# Reading an antibody interface on a DUF6455 protein

An aspartate sits among leucines near the start of our target, a DUF6455 family protein from Paracoccaceae. The site around it spans several helices and the N-terminal tail, and our binder is an antibody Fv. Every structure and binding outcome here is a prediction, with nothing measured.

Target: MIGLTRLDRHATLVGRMAETTGIDMADALVTGRLSGPSLRGAVLRCCGCDKAEACQGWLDAQERGRQERQAGAAPATAPDYCRNRDLMARLRP

Starting antibody: VH: QVQLQHSGGGLEQPGGSLRISCAASGFLSILKPMSWVRQAPGKGLQWVSTIQALGVGTHYADSVRGRFTVSRDTSKNMVYLQMNSLRVEDTALYYCVKSKENSDFWGQGTLVTVSS VL: DIQMTQSPATLSVSPGETVTLSCRASQSVDSQLAWYRHKAGQAPMILVSGASSRASGAPARFSGSGYGTEFTLTITSLQSEDFAVYYCLQGENYPWTFGQGTKVEVK

Here is the predicted structure of the unmutated complex.
């Protein structure tokens, strides 16, 4: 079952990227702005990414900055290397 | 903040059915493997079932395979364990567990009692 | 199925001691091994994941080591809350399996 563990890890990264870039994925799914197939596609694209360590480091830094009580900060934009950056931009309210 | 809220436990007769539930908040559960773990009175921990991210796989302990079904409702962010053909040995405190890369998070548990 | 065997079954020790608990797998689980502390009336607490990675929120006195089939959890300077049952869990293959537990009790 080792190969299925990779999919679980990248599903986590997709969820973290959405949160960091200001996307409410639960709302997007319920309202139909994001389909189940599109979410699966996003996870599979992330599984093909060779920048997972850089992505994790970037997400860690963004999450730390959010905790530091910076007033009025806009959500971050996904890094250029993120294979889901266009999806995140389209889902932005 | 991550929370896992249990519901649906109770008393059943052998051969009966019961569905227990875990309401997730603070994360989107379809993106995480979610597990059920139980502890019978006086016994150790036993893994029961896991539903993988995106529902790509479901897995069961041998003792429950064919009788229990793990599922989720994405719109309600819920994880379920449908328990059919219950047996006395299924009596236990059932925990819902969210897996993380370097940790996990456990709900408070719900008690299921199967007796005549 | 992978059988996980813990030893000793029970360990009687005093606060402040250093203890080592063992977990053996019937076949290799690589590093897919977690350690839990379980106090009665509470949910289990993960201490170590990936055989040797201290889990987020776990006290620094817990450390794990091992690879393949042989694993240990070391607790330095045992505290009052450490008198509990400890479980190892392998997640390399389904079905995931716990060891039977090691009870750590006061002297």
């Amino acid at each position: 079952m080792i190969g299925l563990t990779r999919l679980d890890r990248h599903a986590t990264l997709v969820g973290r990227m959405a949160e960091t870039t200001g996307i409410d994925m639960a709302d997007a799914l319920v309202t139909g702005r994001l389909s189940g197939p599109s979410l699966r596609g996003a996870v599979l694209r992330c599984c093909g990414c060779d920048k997972a360590e850089a992505c994790q480091g970037w997400l860690d830094a963004q999450e730390r900055g959010r905790q530091e009580r910076q007033a009025g900060a806009a959500p971050a934009t996904a890094p250029d290397y993120c294979r889901n950056r266009d999806l995140m931009a389209r889902l932005r309210p | 903040q991550v929370q896992l809220q249990h519901s649906g436990g109770g008393l059943e007769q052998p051969g009966g059915s019961l569905r227990i539930s875990c309401a997730a908040s603070g994360f989107l559960s379809i993106l995480k493997p979610m597990s059920w773990v139980r502890q019978a009175p006086g016994k150790g921990l036993q893994w029961v079932s896991t539903i993988q991210a995106l529902g790509v796989g479901t897995h069961y302990a041998d003792s429950v395979r064919g009788r229990f079904t793990v599922s989720r409702d994405t719109s309600k962010n819920m994880v379920y364990l449908q328990m059919n053909s219950l047996r006395v040995e299924d009596t236990a405190l059932y925990y819902c567990v969210k897996s993380k890369e370097n940790s996990d998070f456990w709900g408070q548990g719900t008690l299921v009692t199967v007796s005549s | 199925d992978i059988q996980m065997t813990q030893s000793p079954a029970t360990l009687s020790v005093s606060p402040g001691e250093t203890v080592t608990l063992s977990c053996r797998a019937s076949q290799s689980v690589d590093s897919q091994l977690a350690w839990y502390r379980h106090k009665a009336g509470q949910a289990p607490m993960i201490l170590v994941s990936g055989a040797s990675s201290r889990a987020s929120g776990a006290p620094a006195r817990f450390s794990g080591s091992g690879y393949g089939t042989e694993f240990t959890l070391t607790i330095t300077s045992l505290q009052s809350e450490d008198f509990a049952v400890y479980y190892c869990l392998q997640g390399e293959n389904y079905p995931w399996t716990f060891g039977q537990g090691t009870k750590v009790e006061v002297k």

Binder residues are marked HC (heavy chain) or LC (light chain), and unmarked residues belong to the target. Numbering is sequential along each chain. Each mutant is built on and compared with the baseline, the best design so far.

## 1. HC Glu101Tyr

Problem: HC Glu101, in CDR-H3, grazes Arg9 and Gln56. Is the Glu101Tyr mutant predicted to hold the target as well as before?

Solution: No, less well, and it has no reliable pose. Losing a negative charge near Arg9 may matter, as may the ring's bulk.

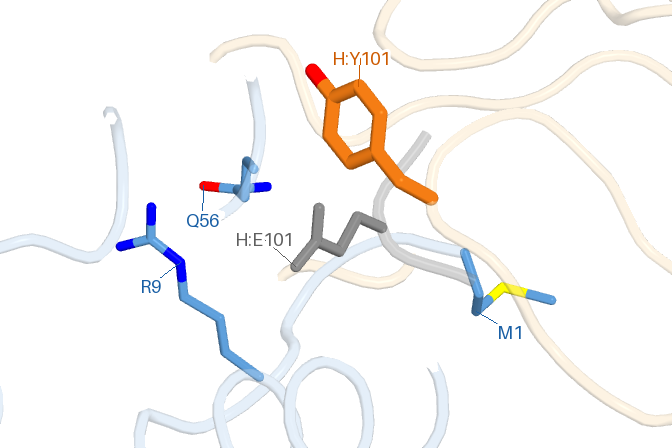
HC Glu101Tyr near Met1, Arg9 and Gln56, with the old side chain gray, the new one orange and target residues blue. Here and below, any dashes link polar atoms that lie close in one sampled model; the discussion ignores those that don't recur across predictions.

## 2. HC Val56Arg

Problem: HC Val56, in CDR-H2, rests against Leu7. Is Val56Arg a predicted upgrade?

Solution: No, it's a downgrade, with no dependable placement on the target. A long, charged side chain probably makes a poor partner for leucine.

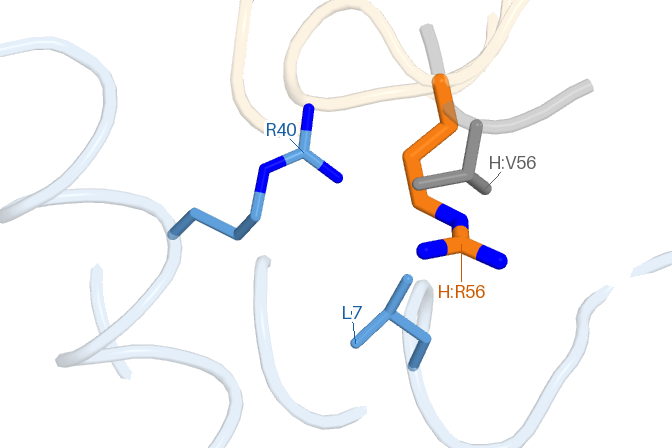
HC Val56Arg with Leu7 and Arg40.

## 3. HC Lys100Asn

Problem: HC Lys100, in CDR-H3, has no stable contact with the target. Might Lys100Asn be expected to bind more poorly?

Solution: No, it should bind far better, and it becomes the baseline. The asparagine only brushes Met1 and Leu4, but HC Asp104 now meets Met1 and LC Ala34 meets Ile2. Removing a long, charged side chain may let the target's tail settle between the chains.

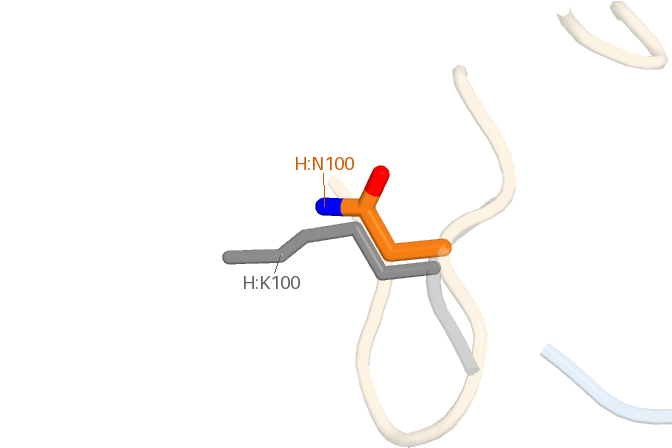
HC Lys100Asn, with no target residue near enough to draw.

## 4. HC Lys32Tyr/Pro33Met

Problem: In CDR-H1, HC Lys32 hydrogen-bonds to Thr12, and HC Pro33 lies against Leu4 and Asp8. Claim: Lys32Tyr/Pro33Met is the better predicted binder. Agree or disagree?

Solution: Agree, by a wide margin, and both replacements join the baseline. The tyrosine covers Thr12 and Gly15 and hydrogen-bonds to Glu19 and the Arg16 backbone, while the methionine keeps proline's partners. HC Leu31 gains a backbone bond with Thr12 and HC Gln52 bonds to Asp8, though HC Leu54 leaves Leu7 and Leu39. Glycine plausibly leaves room on the helix for a ring, but the two replacements share the credit.

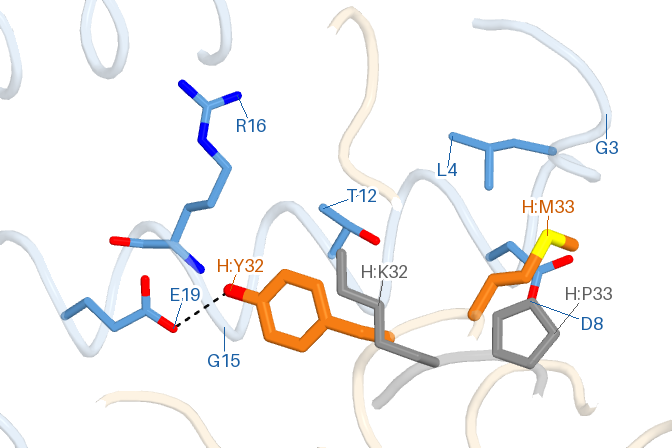
HC Lys32Tyr/Pro33Met with Leu4, Asp8, Thr12, Gly15, Arg16 and Glu19.

## 5. LC Ser49Phe

Problem: LC Ser49, a framework residue, skims Met1. In the prediction, does Ser49Phe hold on as well as the baseline?

Solution: Yes, about as well, so the baseline stays. The ring and LC Ile46 both settle against Met1, but extra cover for this terminal residue seems to add little.

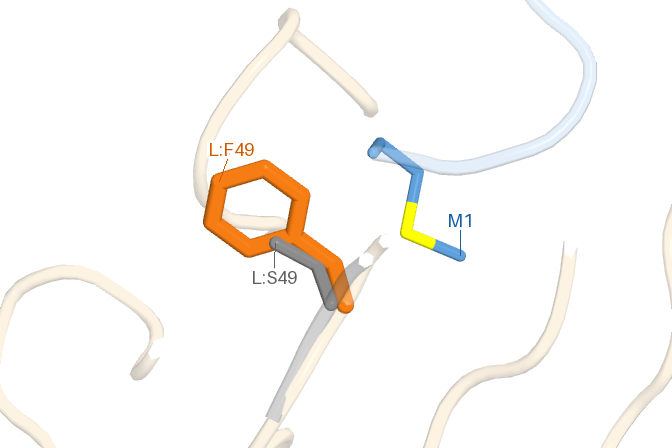
LC Ser49Phe beside Met1.

## 6. LC Gln32Trp

Problem: LC Gln32, in CDR-L1, hydrogen-bonds to the Gly3 backbone. Is Gln32Trp an upgrade for predicted binding?

Solution: No, it's a steep downgrade. Tryptophan leans on Met1 and Ile2, but the hydrogen bond is gone. The tail's backbone apparently needs a polar partner here.

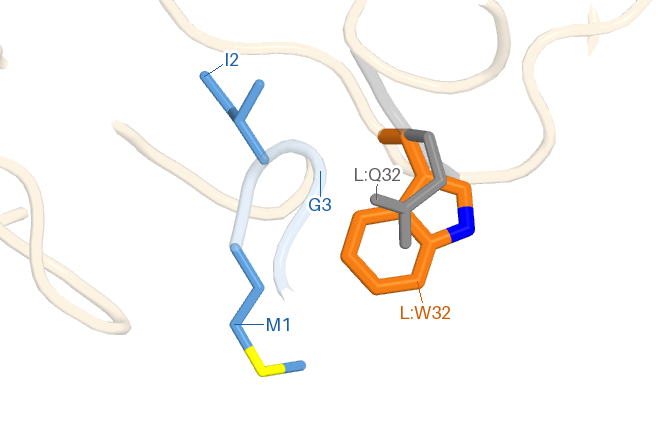
LC Gln32Trp with Met1, Ile2 and Gly3.

## 7. HC Leu28Ile/Leu31Pro

Problem: In CDR-H1, HC Leu28 nestles against Met25, Ala26, Leu29 and Leu39. HC Leu31 contacts Ala11, Val14 and Leu39 and bonds backbone to backbone with Thr12. Might Leu28Ile/Leu31Pro be expected to bind more poorly?

Solution: Yes, much poorer binding is expected, and no convincing pose emerges. Either replacement could upset the fit to this hydrophobic patch, and this mutant cannot separate them.

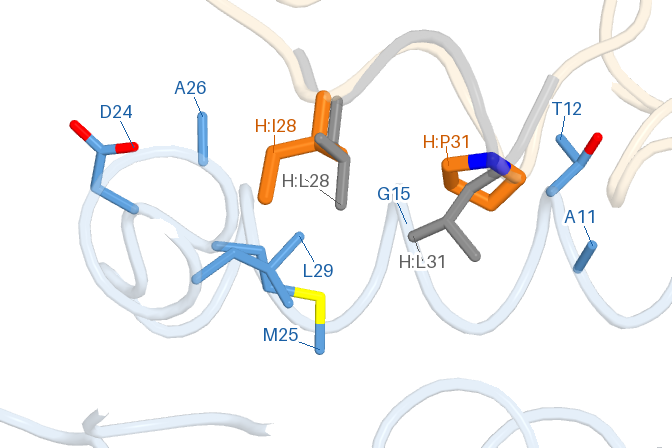
HC Leu28Ile/Leu31Pro laid onto the earlier pose, with Ala11, Thr12, Met25, Ala26 and Leu29.

## 8. HC Leu54Arg

Problem: HC Leu54, in CDR-H2, touches Val43. Claim: Leu54Arg is predicted to beat the baseline. Agree or disagree?

Solution: Disagree; it's about equal and is not kept. Arginine lies along Val43 and Arg40, with small contact gains in CDR-H1. Repulsion from Arg40 may cancel any benefit.

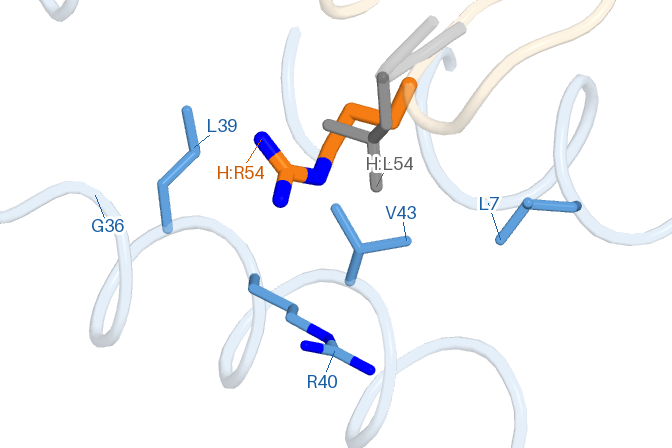
HC Leu54Arg with Leu7, Leu39, Arg40 and Val43.

## 9. HC Gln52Leu

Problem: HC Gln52, in CDR-H2, sits against Asp8 and hydrogen-bonds to it. Does Gln52Leu keep the baseline's predicted grip?

Solution: No, it holds on far less well, and its position is uncertain. Leucine cannot donate a side-chain hydrogen bond, which likely leaves the aspartate covered but unsatisfied.

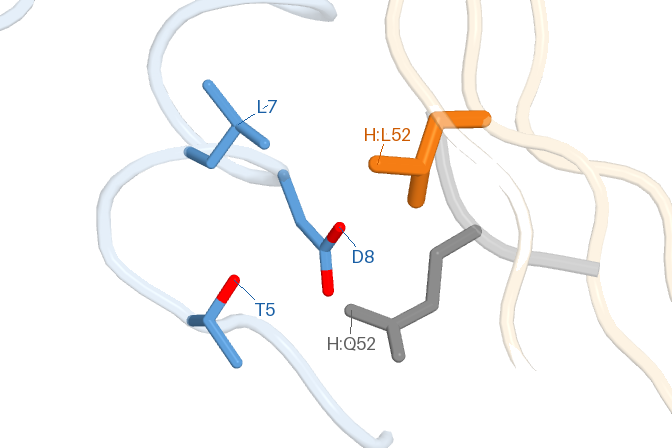
HC Gln52Leu with Thr5, Leu7 and Asp8.

## 10. HC Leu31Pro

Problem: HC Leu31 contacts Ala11, Val14, Leu39 and the Thr12 backbone. Is Leu31Pro alone a predicted upgrade?

Solution: No, it's a severe downgrade, again without a reliable pose. Proline has less reach, lacks a backbone NH and constrains the loop. It could account for mutant 7 by itself, leaving HC Leu28Ile unjudged.

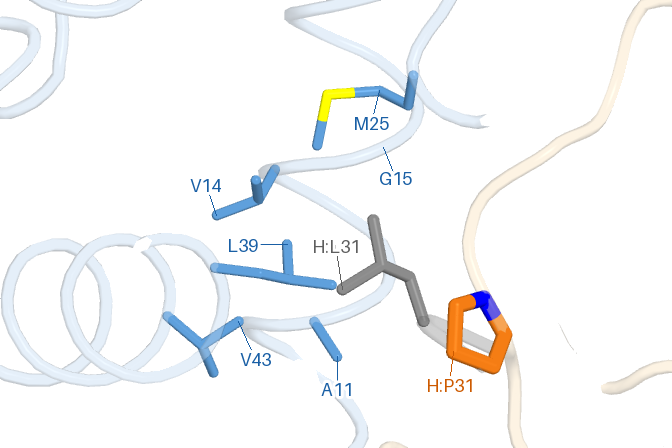
HC Leu31Pro with Ala11, Val14, Leu39 and Val43.

## 11. HC Leu31Arg/Tyr32Phe

Problem: HC Leu31 occupies the hydrophobic patch, while HC Tyr32 covers Thr12 and Gly15 and bonds to Arg16 and Glu19. Might Leu31Arg/Tyr32Phe be expected to bind more poorly?

Solution: Yes, poorer binding is expected, and the pose shifts. Arginine forms a salt bridge with Glu19, phenylalanine finds no steady partner, and HC Leu54 moves onto Ala11, Val14 and Met25. Contacts with Leu29 and Asp8 are lost. The new charge, the missing hydroxyl or both could be responsible.

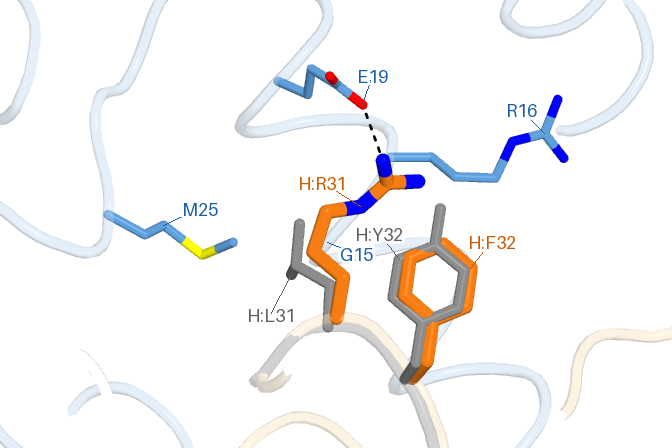
HC Leu31Arg/Tyr32Phe with Gly15, Arg16, Glu19 and Met25, the old binder laid onto the new pose.

## 12. HC Asn102Lys/LC Ser49Trp

Problem: HC Asn102, in CDR-H3, lightly contacts Met1, Gln56 and Asp60, and LC Ser49 skims Met1. Claim: Asn102Lys/Ser49Trp improves predicted binding. Agree or disagree?

Solution: Disagree; it's roughly level, and the baseline stands. Lysine pairs with Asp60 and tryptophan covers Met1. These contacts may be too exposed to help, or their effects may offset each other.

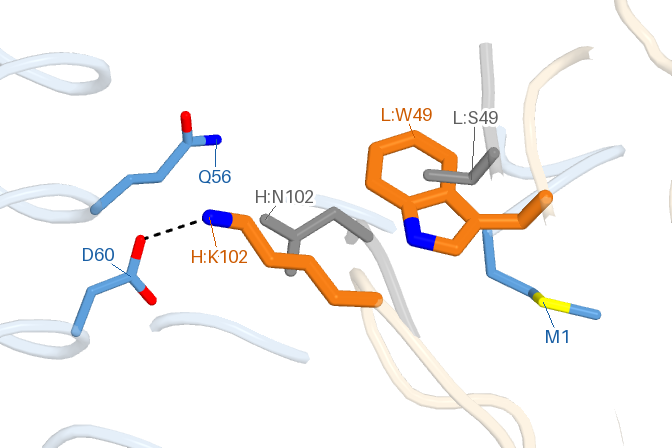
HC Asn102Lys/LC Ser49Trp with Met1, Gln56 and Asp60.

## 13. LC Ala34Ser

Problem: LC Ala34, in CDR-L1, fits against Ile2. Is Ala34Ser predicted to hold on as well as before?

Solution: No, far less well. Serine only grazes Ile2, suggesting that even a small hydroxyl is unwelcome beside this hydrophobic side chain.

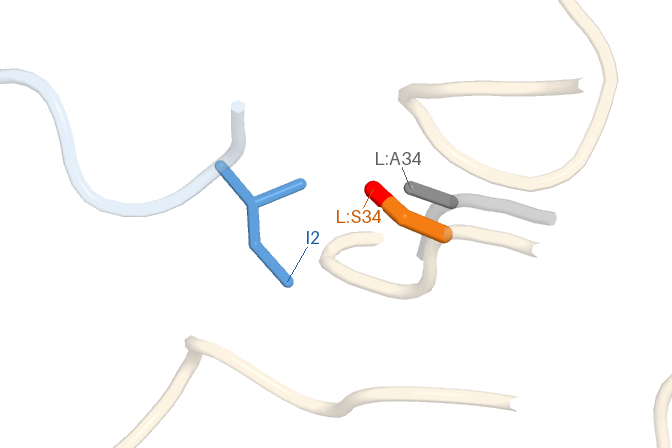
LC Ala34Ser beside Ile2.

## 14. LC Gly91Ser

Problem: LC Gly91, in CDR-L3, brushes Ile2 and Gly3. Is Gly91Ser a predicted upgrade?

Solution: No, it's a downgrade. Serine makes faint contact with Met1, while LC Ala34 and LC Leu89 lose Ile2 and LC Gln32 loses its bond to Gly3. Glycine probably leaves space that the tail needs.

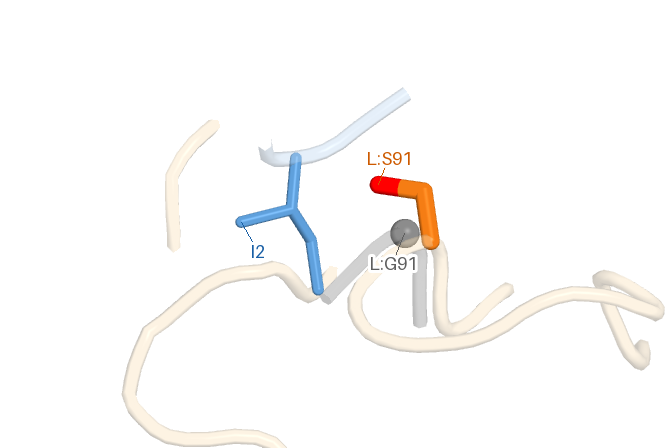
LC Gly91Ser beside Ile2.

## 15. HC Tyr32Ser

Problem: HC Tyr32 reaches across Thr12 and Gly15 to Arg16 and Glu19. Might Tyr32Ser be expected to bind more poorly?

Solution: Yes, far more poorly. Serine hardly reaches Thr12, and HC Leu28 slips off Met25 and Leu29. A hydroxyl seems insufficient without the ring that carries it along the helix.

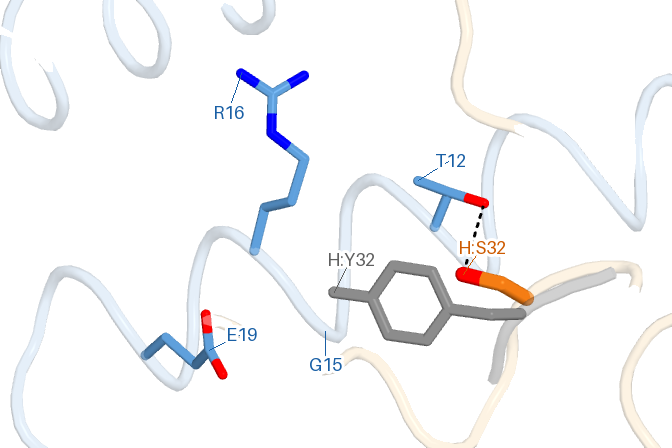
HC Tyr32Ser with Thr12, Gly15, Arg16 and Glu19.

## 16. HC Phe27Pro

Problem: HC Phe27, in CDR-H1, makes only glancing contact with Glu19. Claim: Phe27Pro is the better predicted binder. Agree or disagree?

Solution: Disagree; it comes out much worse. Proline has no lasting target contact, and HC Tyr32 loses its bond to Glu19, although HC Glu101 picks up Thr12 and Arg16. The phenylalanine may help shape the loop, or proline may distort it.

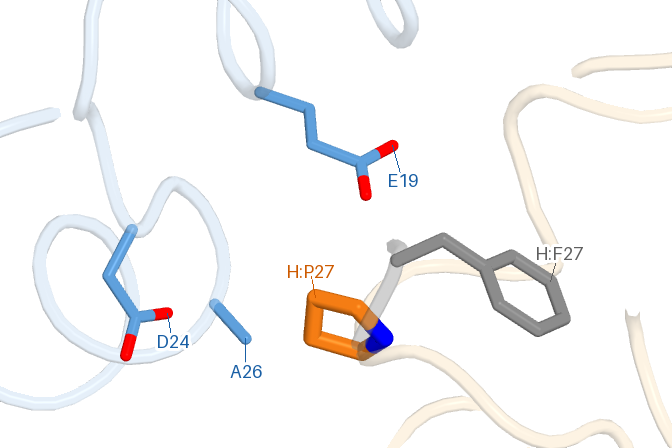
HC Phe27Pro with Glu19, Asp24 and Ala26.

## 17. HC Met33Glu

Problem: HC Met33 lies against Leu4 and Asp8. Does Met33Glu hold on as well in the prediction?

Solution: No, far less well. Glutamate still touches Leu4, and HC Glu101 now does too, but the replacement puts a negative charge beside Asp8. Repulsion is the likely cost.

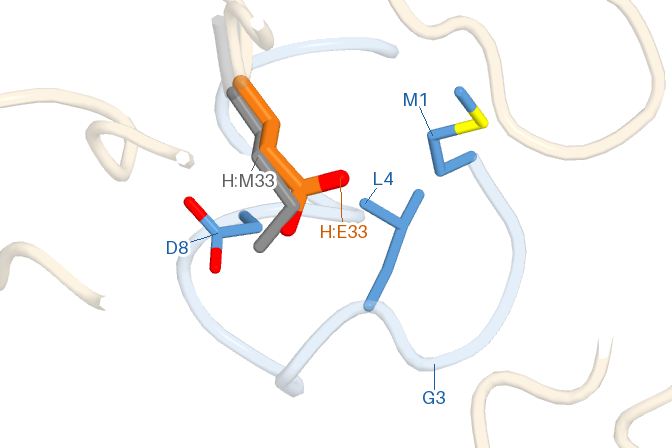
HC Met33Glu with Met1, Gly3, Leu4 and Asp8.

## 18. HC Gln52Arg

Problem: HC Gln52 rests on Asp8 and hydrogen-bonds to it. Is Gln52Arg a predicted upgrade?

Solution: Yes, it's an upgrade and becomes the baseline. Arginine forms a salt bridge with Asp8 and a hydrogen bond to the Gly3 backbone, while HC Met33 trades Asp8 for Gly3. Together with the leucine result, this suggests the position needs a hydrogen-bond donor, preferably a positive one.

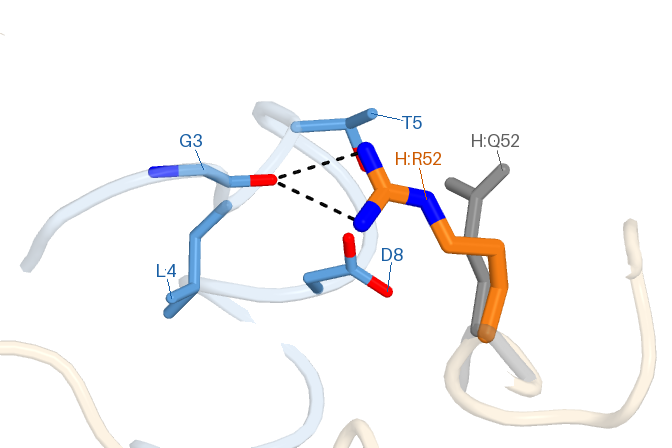
HC Gln52Arg with Gly3, Leu4, Thr5 and Asp8.

## What this target wants

The best design carries HC Lys32Tyr/Pro33Met/Gln52Arg/Lys100Asn. It is predicted to bind far better than the starting antibody, with a confidently modelled interface.

Final antibody: VH: QVQLQHSGGGLEQPGGSLRISCAASGFLSILYMMSWVRQAPGKGLQWVSTIRALGVGTHYADSVRGRFTVSRDTSKNMVYLQMNSLRVEDTALYYCVKSNENSDFWGQGTLVTVSS VL: DIQMTQSPATLSVSPGETVTLSCRASQSVDSQLAWYRHKAGQAPMILVSGASSRASGAPARFSGSGYGTEFTLTITSLQSEDFAVYYCLQGENYPWTFGQGTKVEVK

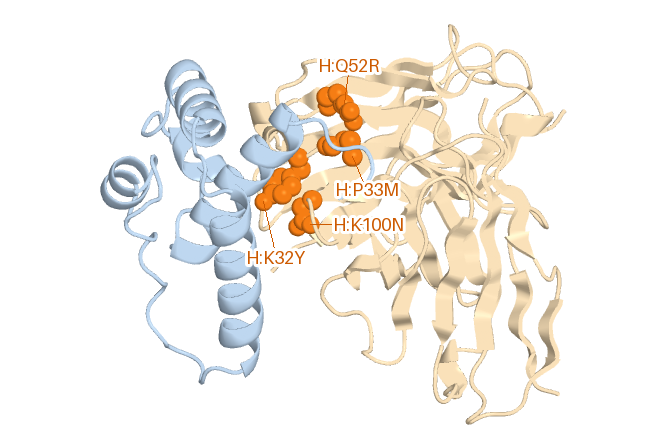
The whole final complex, with the target pale blue, the binder pale orange and side chains that differ from the start as orange spheres.

Along the target's first helix, the predictions favor arginine at HC 52 to pair with Asp8, an uncharged neighbor such as HC Met33, and tyrosine at HC 32 to span Thr12 to Glu19. They also favor keeping the hydrophobic contacts: HC Leu28 against Met25, Leu29 and Leu39, HC Leu31 against Ala11 and Val14, and HC Val56 against Leu7.

The N-terminal tail appears to want a close, uncrowded fit. LC Ala34 and LC Leu89 cradle Ile2, LC Gly91 leaves room, and LC Gln32 bonds to the Gly3 backbone. In CDR-H3, the predictions prefer asparagine to lysine at HC 100 and glutamate to tyrosine at HC 101. In the final model both bond to Met1 through their backbones, and HC Glu101 forms a salt bridge with Arg16.

Aromatic rings at LC 49 and arginine at HC 54 bring no predicted gain. The changes to avoid, going by these predictions, are proline at HC 27 or HC 31, arginine at HC 56, leucine at HC 52, negative charge beside Asp8, and added bulk or polarity around Ile2.